# Substitutions in a minibinder against a DUF465 domain-containing protein

A lone proline at the start of a helix marks this site on a DUF465 domain-containing protein. Small and nonpolar residues lie near it, and a lysine-rich stretch follows along the helix.

Target sequence: MSDQEQTEIRLEFAKLKQEHADFDAAINAMIATACDPLQIQRMKKKKLILKDKLSKLEDRIIPDIIA

Starting minibinder, 94 residues: SDEKLVEEFKKIAKSYGKKILKAKSFAAAALYMRQLQLIQSDYDNRAEDANNQELGEKYFETMNDAIKKVYKKYMKLKKAAEAAGGLGAASHSQ

Every structure and binding effect here comes from a model's assessment of a predicted complex, and none is measured. Each design is compared with the parent, the best design so far, which stays in place until a design improves on it.

## D44N/E48R/N64A

The binder's Asp44 and Glu48 form salt bridges with target Lys44 and Lys51, and its Asn64 rests against target Gln41. What happens when all three change?

Predicted binding is greatly reduced, with no reliable placement of the binder. Removing two acids and adding arginine may suit the target's lysines poorly.

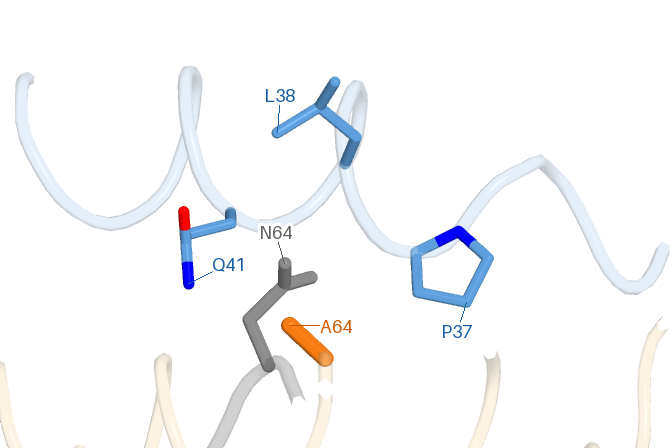
N64A on the parent's pose, with the old side chain gray, the new one orange, and target Pro37, Leu38 and Gln41 blue. Each close-up shows one of several predicted models, with close polar atoms joined by dashes; the discussion ignores those that don't recur across predictions.

## D44A/L55A

Can alanines replace the binder's Asp44, paired with target Lys44, and its Leu55, which touches target Leu48?

The pair leaves predicted binding sharply reduced and the complex uncertain. Lost packing between the leucines could contribute, though neither substitution is tested alone.

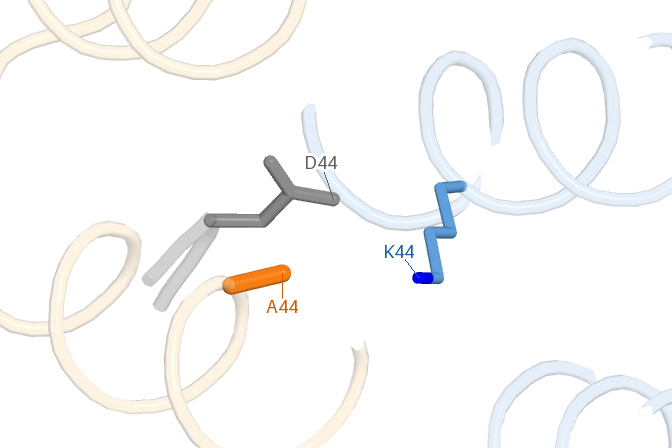
D44A beside target Lys44.

## N52I/E54Q/F60I

Binder Asn52 and Glu54 lie near target Asp52, while binder Phe60 covers target Gln41, Lys45 and Leu48. How do two isoleucines and a glutamine fare?

Predicted binding is much reduced, and no dependable arrangement emerges. Losing the broad aromatic ring may outweigh any relief of repulsion between the acids.

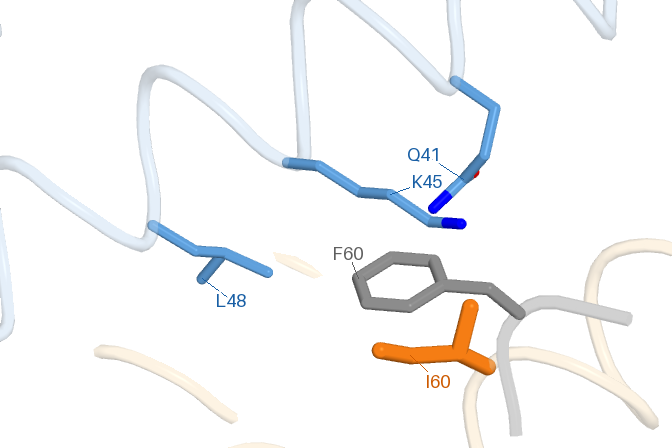
F60I with target Gln41, Lys45 and Leu48.

## M33P/L38G

In the binder's second helix, Met33 meets target Ala34 and Leu38 meets target Ile31. What do proline and glycine do here?

They greatly reduce predicted binding, leaving the docking unresolved. Both tend to destabilize helices, which is a plausible cause.

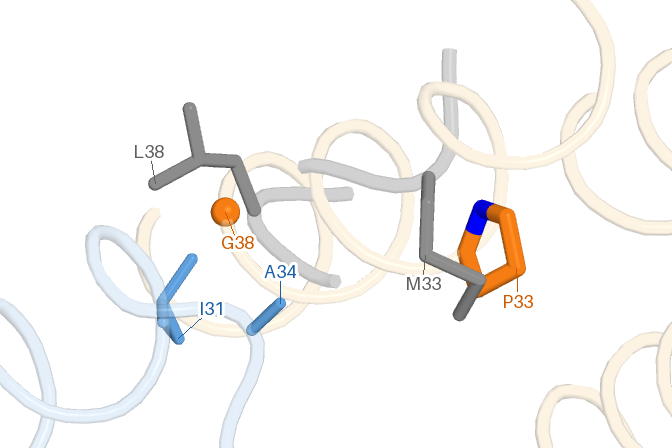
M33P/L38G near target Ile31 and Ala34.

## E48F/Y74W

Binder Glu48 touches target Leu48 as well as Lys51, and binder Tyr74 touches target Ala34. What if both become bulkier?

Predicted binding is reduced. Both rings keep those partners, and hydrogen bonds appear elsewhere, but binder Arg34 leaves target Ala34. The gains may not repay the lost salt bridge to target Lys51.

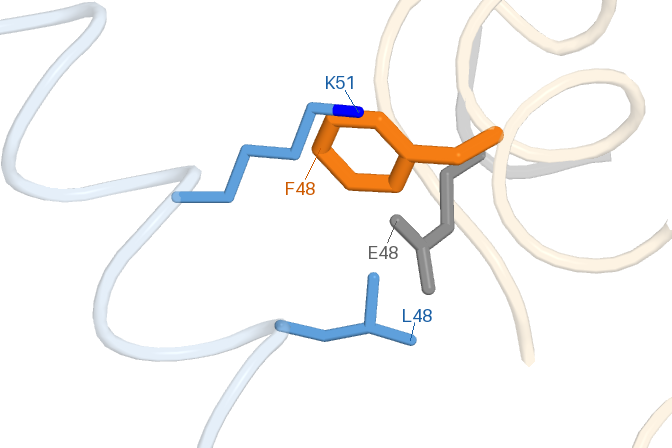
E48F with target Leu48 and Lys51.

## Q37D/Q53P/F60Y

The binder's Gln37 hydrogen-bonds to the backbone of target Cys35, its Gln53 bonds to target Lys51, and its Phe60 lies along the lysine-rich helix. How does replacing them turn out?

Predicted binding is strongly reduced, with no trustworthy contacts to inspect. The shorter aspartate, a proline in a helix or the added hydroxyl could each be responsible.

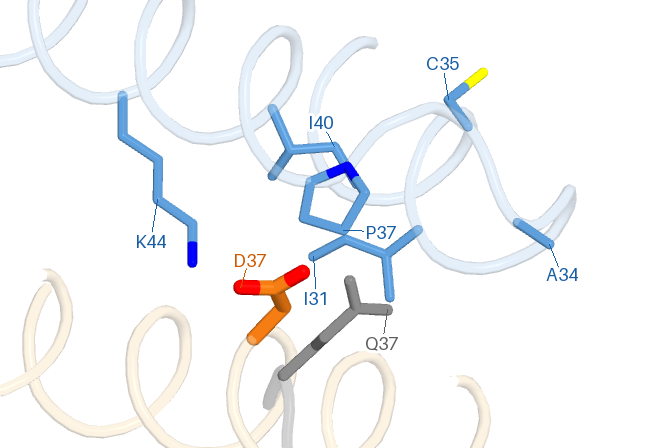
Q37D among target residues including Ile31, Cys35 and Lys44.

## L55N/Y71E

What if polar side chains replace binder Leu55, on target Leu48, and binder Tyr71, which lies across target Cys35, Asp36 and Pro37?

The result is greatly reduced predicted binding and no settled complex. Nonpolar packing is probably lost, and glutamate may repel target Asp36.

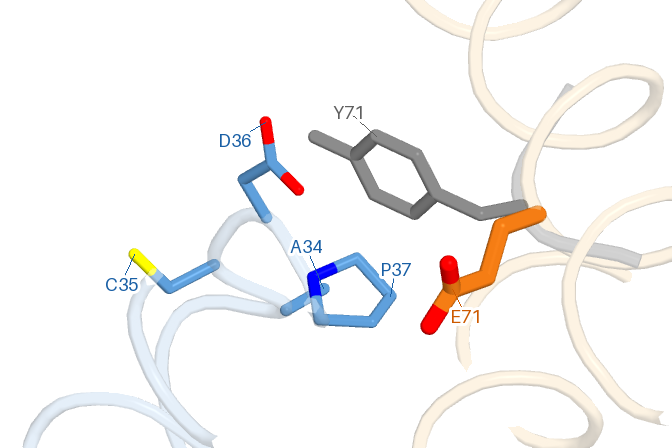
Y71E on the parent's pose, by target Ala34 through Pro37.

## F60L/N64H/Y71R

Binder Phe60 and Asn64 share target Gln41, and binder Tyr71 covers target Pro37. Do leucine, histidine and arginine suit this third helix?

Predicted binding is heavily reduced, and the binder's position is unclear. Removing both aromatic side chains likely spoils the helix's fit.

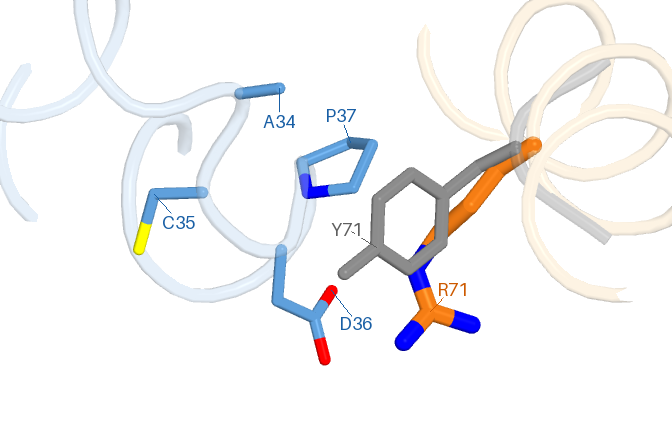
Y71R on the parent's pose, by target Ala34 through Pro37.

## L38F/E48Q/N64I

The binder's Leu38, Glu48 and Asn64 contact target Ile31, Lys51 and Gln41, respectively. What follows from a ring, an amide and a branched side chain?

Predicted binding is greatly reduced, without a credible docking. Crowding and lost charge are both possible explanations.

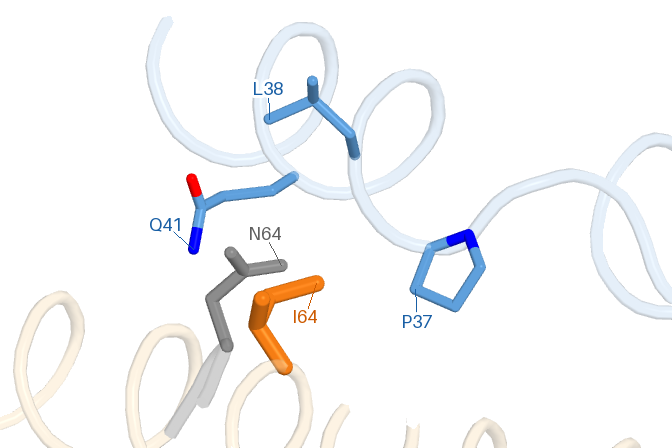
N64I on the parent's pose, near target Pro37, Leu38 and Gln41.

## A30S/H92N

Neither Ala30, in the binder's second helix, nor His92, in its tail, steadily touches the target. Does changing them matter?

Predicted binding is improved, and A30S/H92N becomes the parent. Neither new residue makes a lasting contact, so the contacts do not explain the gain.

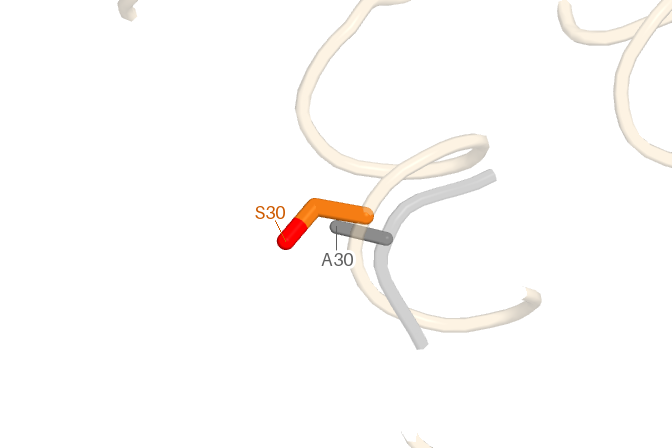
A30S, with no target residue close enough to draw.

## L87A/A89G

Leu87 and Ala89, also in the binder's tail, have no consistent target partner. What does trimming them do?

Predicted binding is essentially unchanged, and the parent stays. The smaller residues likewise do not engage the target, which may be why.

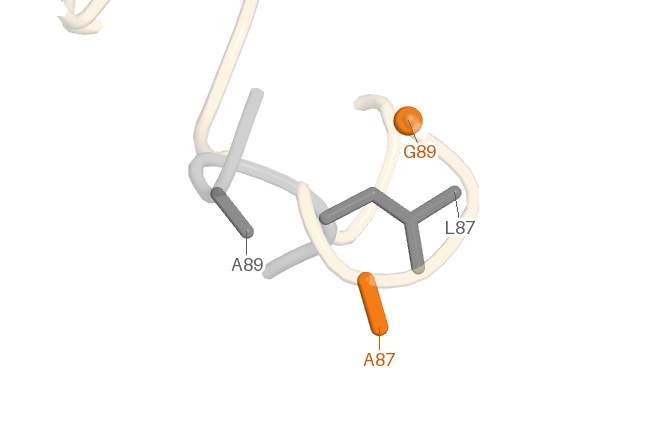
L87A/A89G, with no target residue in drawing range.

## S41A/E48T/L55I

Binder Ser41 hydrogen-bonds to target Lys44, while binder Glu48 and Leu55 both touch target Leu48. How do alanine, threonine and isoleucine compare?

They leave predicted binding much reduced and the interface undefined. Lost polar links to the target's lysines may combine with the weaker helix preference of threonine and isoleucine.

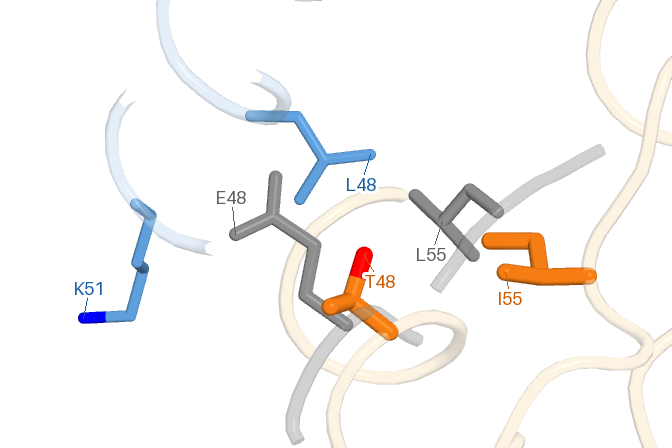
E48T/L55I with target Leu48 and Lys51.

## D42N/I67L

Binder Asp42 has no regular partner, and binder Ile67 sits against target Pro37. What comes of swapping each for a close relative?

Predicted binding is sharply reduced, and the model cannot place the binder reliably. The fit against proline may depend on side-chain shape, although the lost charge could also matter.

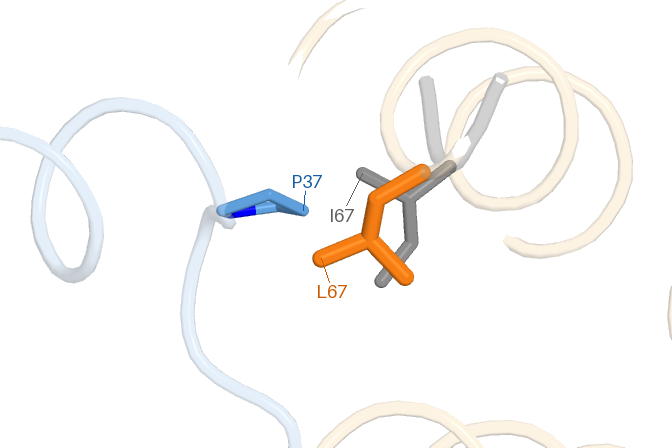
I67L beside target Pro37.

## R34A/E48N

What about shortening binder Arg34, which lies on target Ala32 and Ala34, and binder Glu48, the partner of target Lys51?

This reduces predicted binding. The alanine touches target Ile31 and the asparagine keeps target Leu48, but target Lys51 loses both its salt bridge and its contact with binder Gln53, a likely cost.

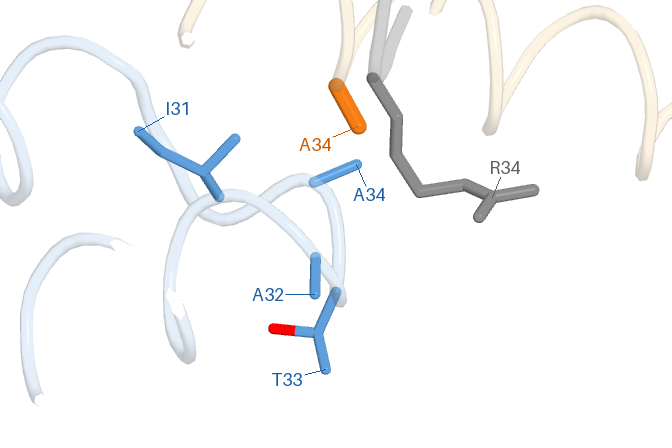
R34A near target Ile31 through Ala34.

## E48S/Q53Y/E57K

Binder Glu48 and Gln53 hold target Lys51, and binder Glu57 pairs with target Lys45. What is the effect of replacing all three?

Predicted binding is reduced. Both salt bridges disappear, and the tyrosine meets target Lys45 while binder Phe60 loses that contact and its backbone bond to target Gln41. Poorer charge matching seems likely.

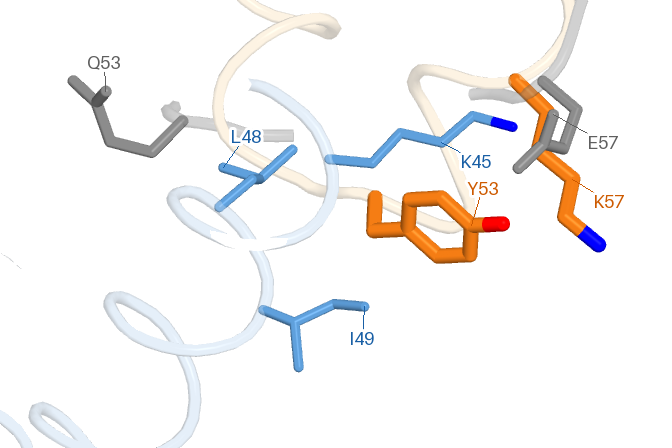
Q53Y/E57K, with the parent laid onto the new pose, near target Lys45, Leu48 and Ile49.

## E57V/E61Q/Y74F

The binder's Glu57 bridges to target Lys45, its Glu61 grazes target Gln41, and its Tyr74 meets target Ala34. How do less polar replacements fare?

Predicted binding is greatly reduced. Phenylalanine keeps its neighbor and glutamine its faint contact, but valine makes no steady contact and binder Gln53 releases target Lys51. Losing two acids may weaken attraction to this basic surface.

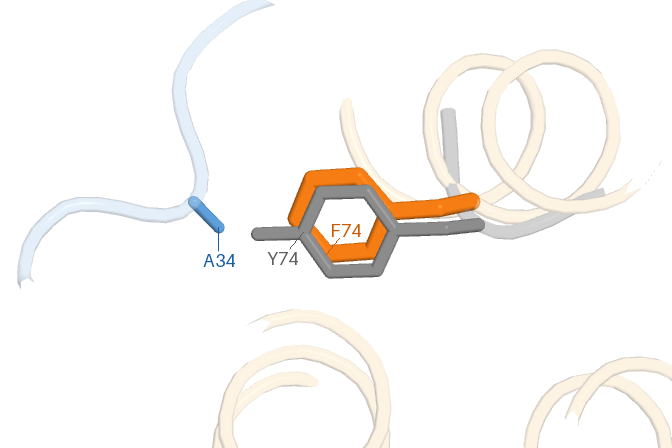
Y74F beside target Ala34.

## E48M/Q53R/Y71F

What happens if binder Glu48 and Gln53, both on target Lys51, change while binder Tyr71, on target Pro37, sheds its hydroxyl?

Reduced predicted binding follows. The ring packs as before and methionine touches target Leu48, but arginine finds no stable partner. Lost bonds to target Lys51 are again a plausible cause.

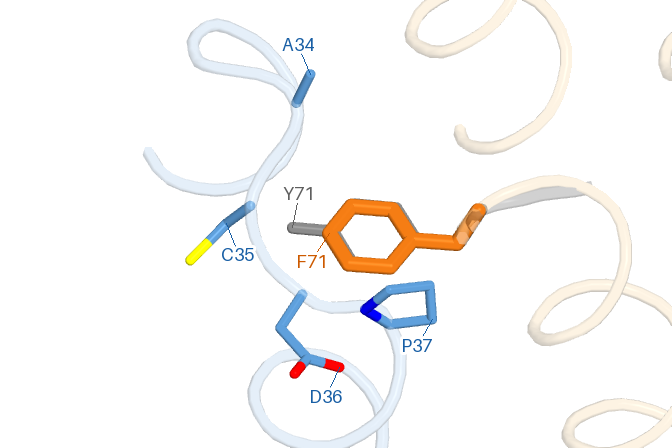
Y71F with target Ala34 through Pro37.

## E48W/Q53T

Can tryptophan and threonine stand in for binder Glu48 and Gln53 at target Lys51?

Predicted binding is reduced. Tryptophan lies against target Leu48 and Lys51, while threonine only brushes target Asp52. Bulk apparently does not replace the polar pairing.

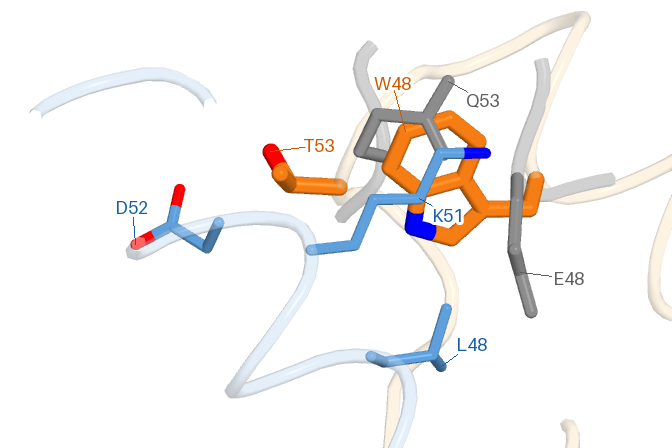
E48W/Q53T with target Leu48, Lys51 and Asp52.

## E7K/D44T/K72P

Binder Asp44 forms a salt bridge with target Lys44, whereas binder Glu7 and Lys72 make no sustained target contact. What do these three substitutions within helices bring?

Predicted binding is greatly improved, and all three are kept. The binder shifts, with its Thr44 just grazing target Leu48. Its Met33 moves to target Pro37, its Arg34 moves to target Ile31, and its Gln37 gains a backbone hydrogen bond with target Lys44. The proline might bend the third helix into a better fit, but no single substitution can be credited.

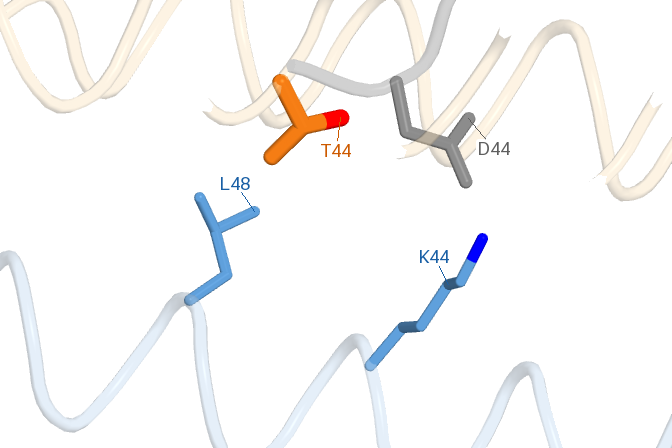
D44T near target Lys44 and Leu48.

## The best design: E7K/A30S/D44T/K72P/H92N

Predicted binding is greatly improved over the start, and the interface is modelled with confidence.

Its sequence: SDEKLVKEFKKIAKSYGKKILKAKSFAAASLYMRQLQLIQSDYTNRAEDANNQELGEKYFETMNDAIKKVYPKYMKLKKAAEAAGGLGAASNSQ

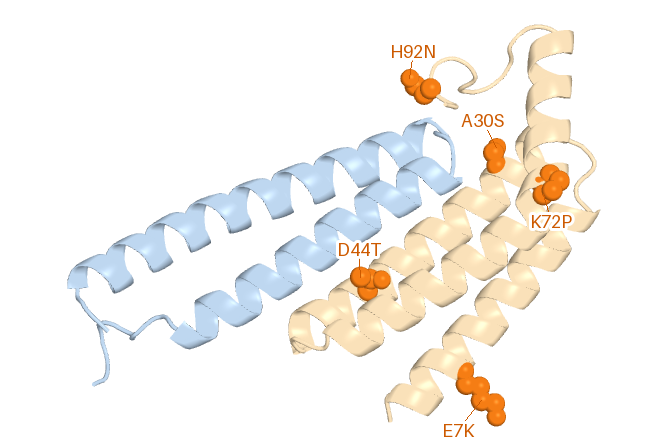
The whole complex, with the target pale blue, the binder pale orange and side chains that differ from the start as orange spheres.

## What does this target want from a binder?

The predictions favor nonpolar packing around the target's Pro37, supplied by binder Met33, Ile67, Tyr71 and Tyr74. They also favor a leucine at binder position 38 against target Ile31, and a phenylalanine at binder position 60 across target Gln41 and Lys45.

Along the lysine-rich helix, they favor hydrogen-bonding side chains. Binder Gln40 and Asn64 bond to target Gln41, binder Gln40 and Ser41 to target Lys44, and binder Asn45 to target Lys47. Binder Glu48 ends up bonded to target His20 and resting on target Lys51. Every design replacing it, or binder Gln53 or Glu57, has reduced predicted binding, whereas the acid at binder position 44 can be given up.

The predictions argue against stripping aromatic rings from the interface, adding positive charge opposite the lysines, or trading polar partners for bulk. Substitutions outside the contact surface deserve a try, since both predicted gains include them. Because every design changes several residues, these preferences remain inferences.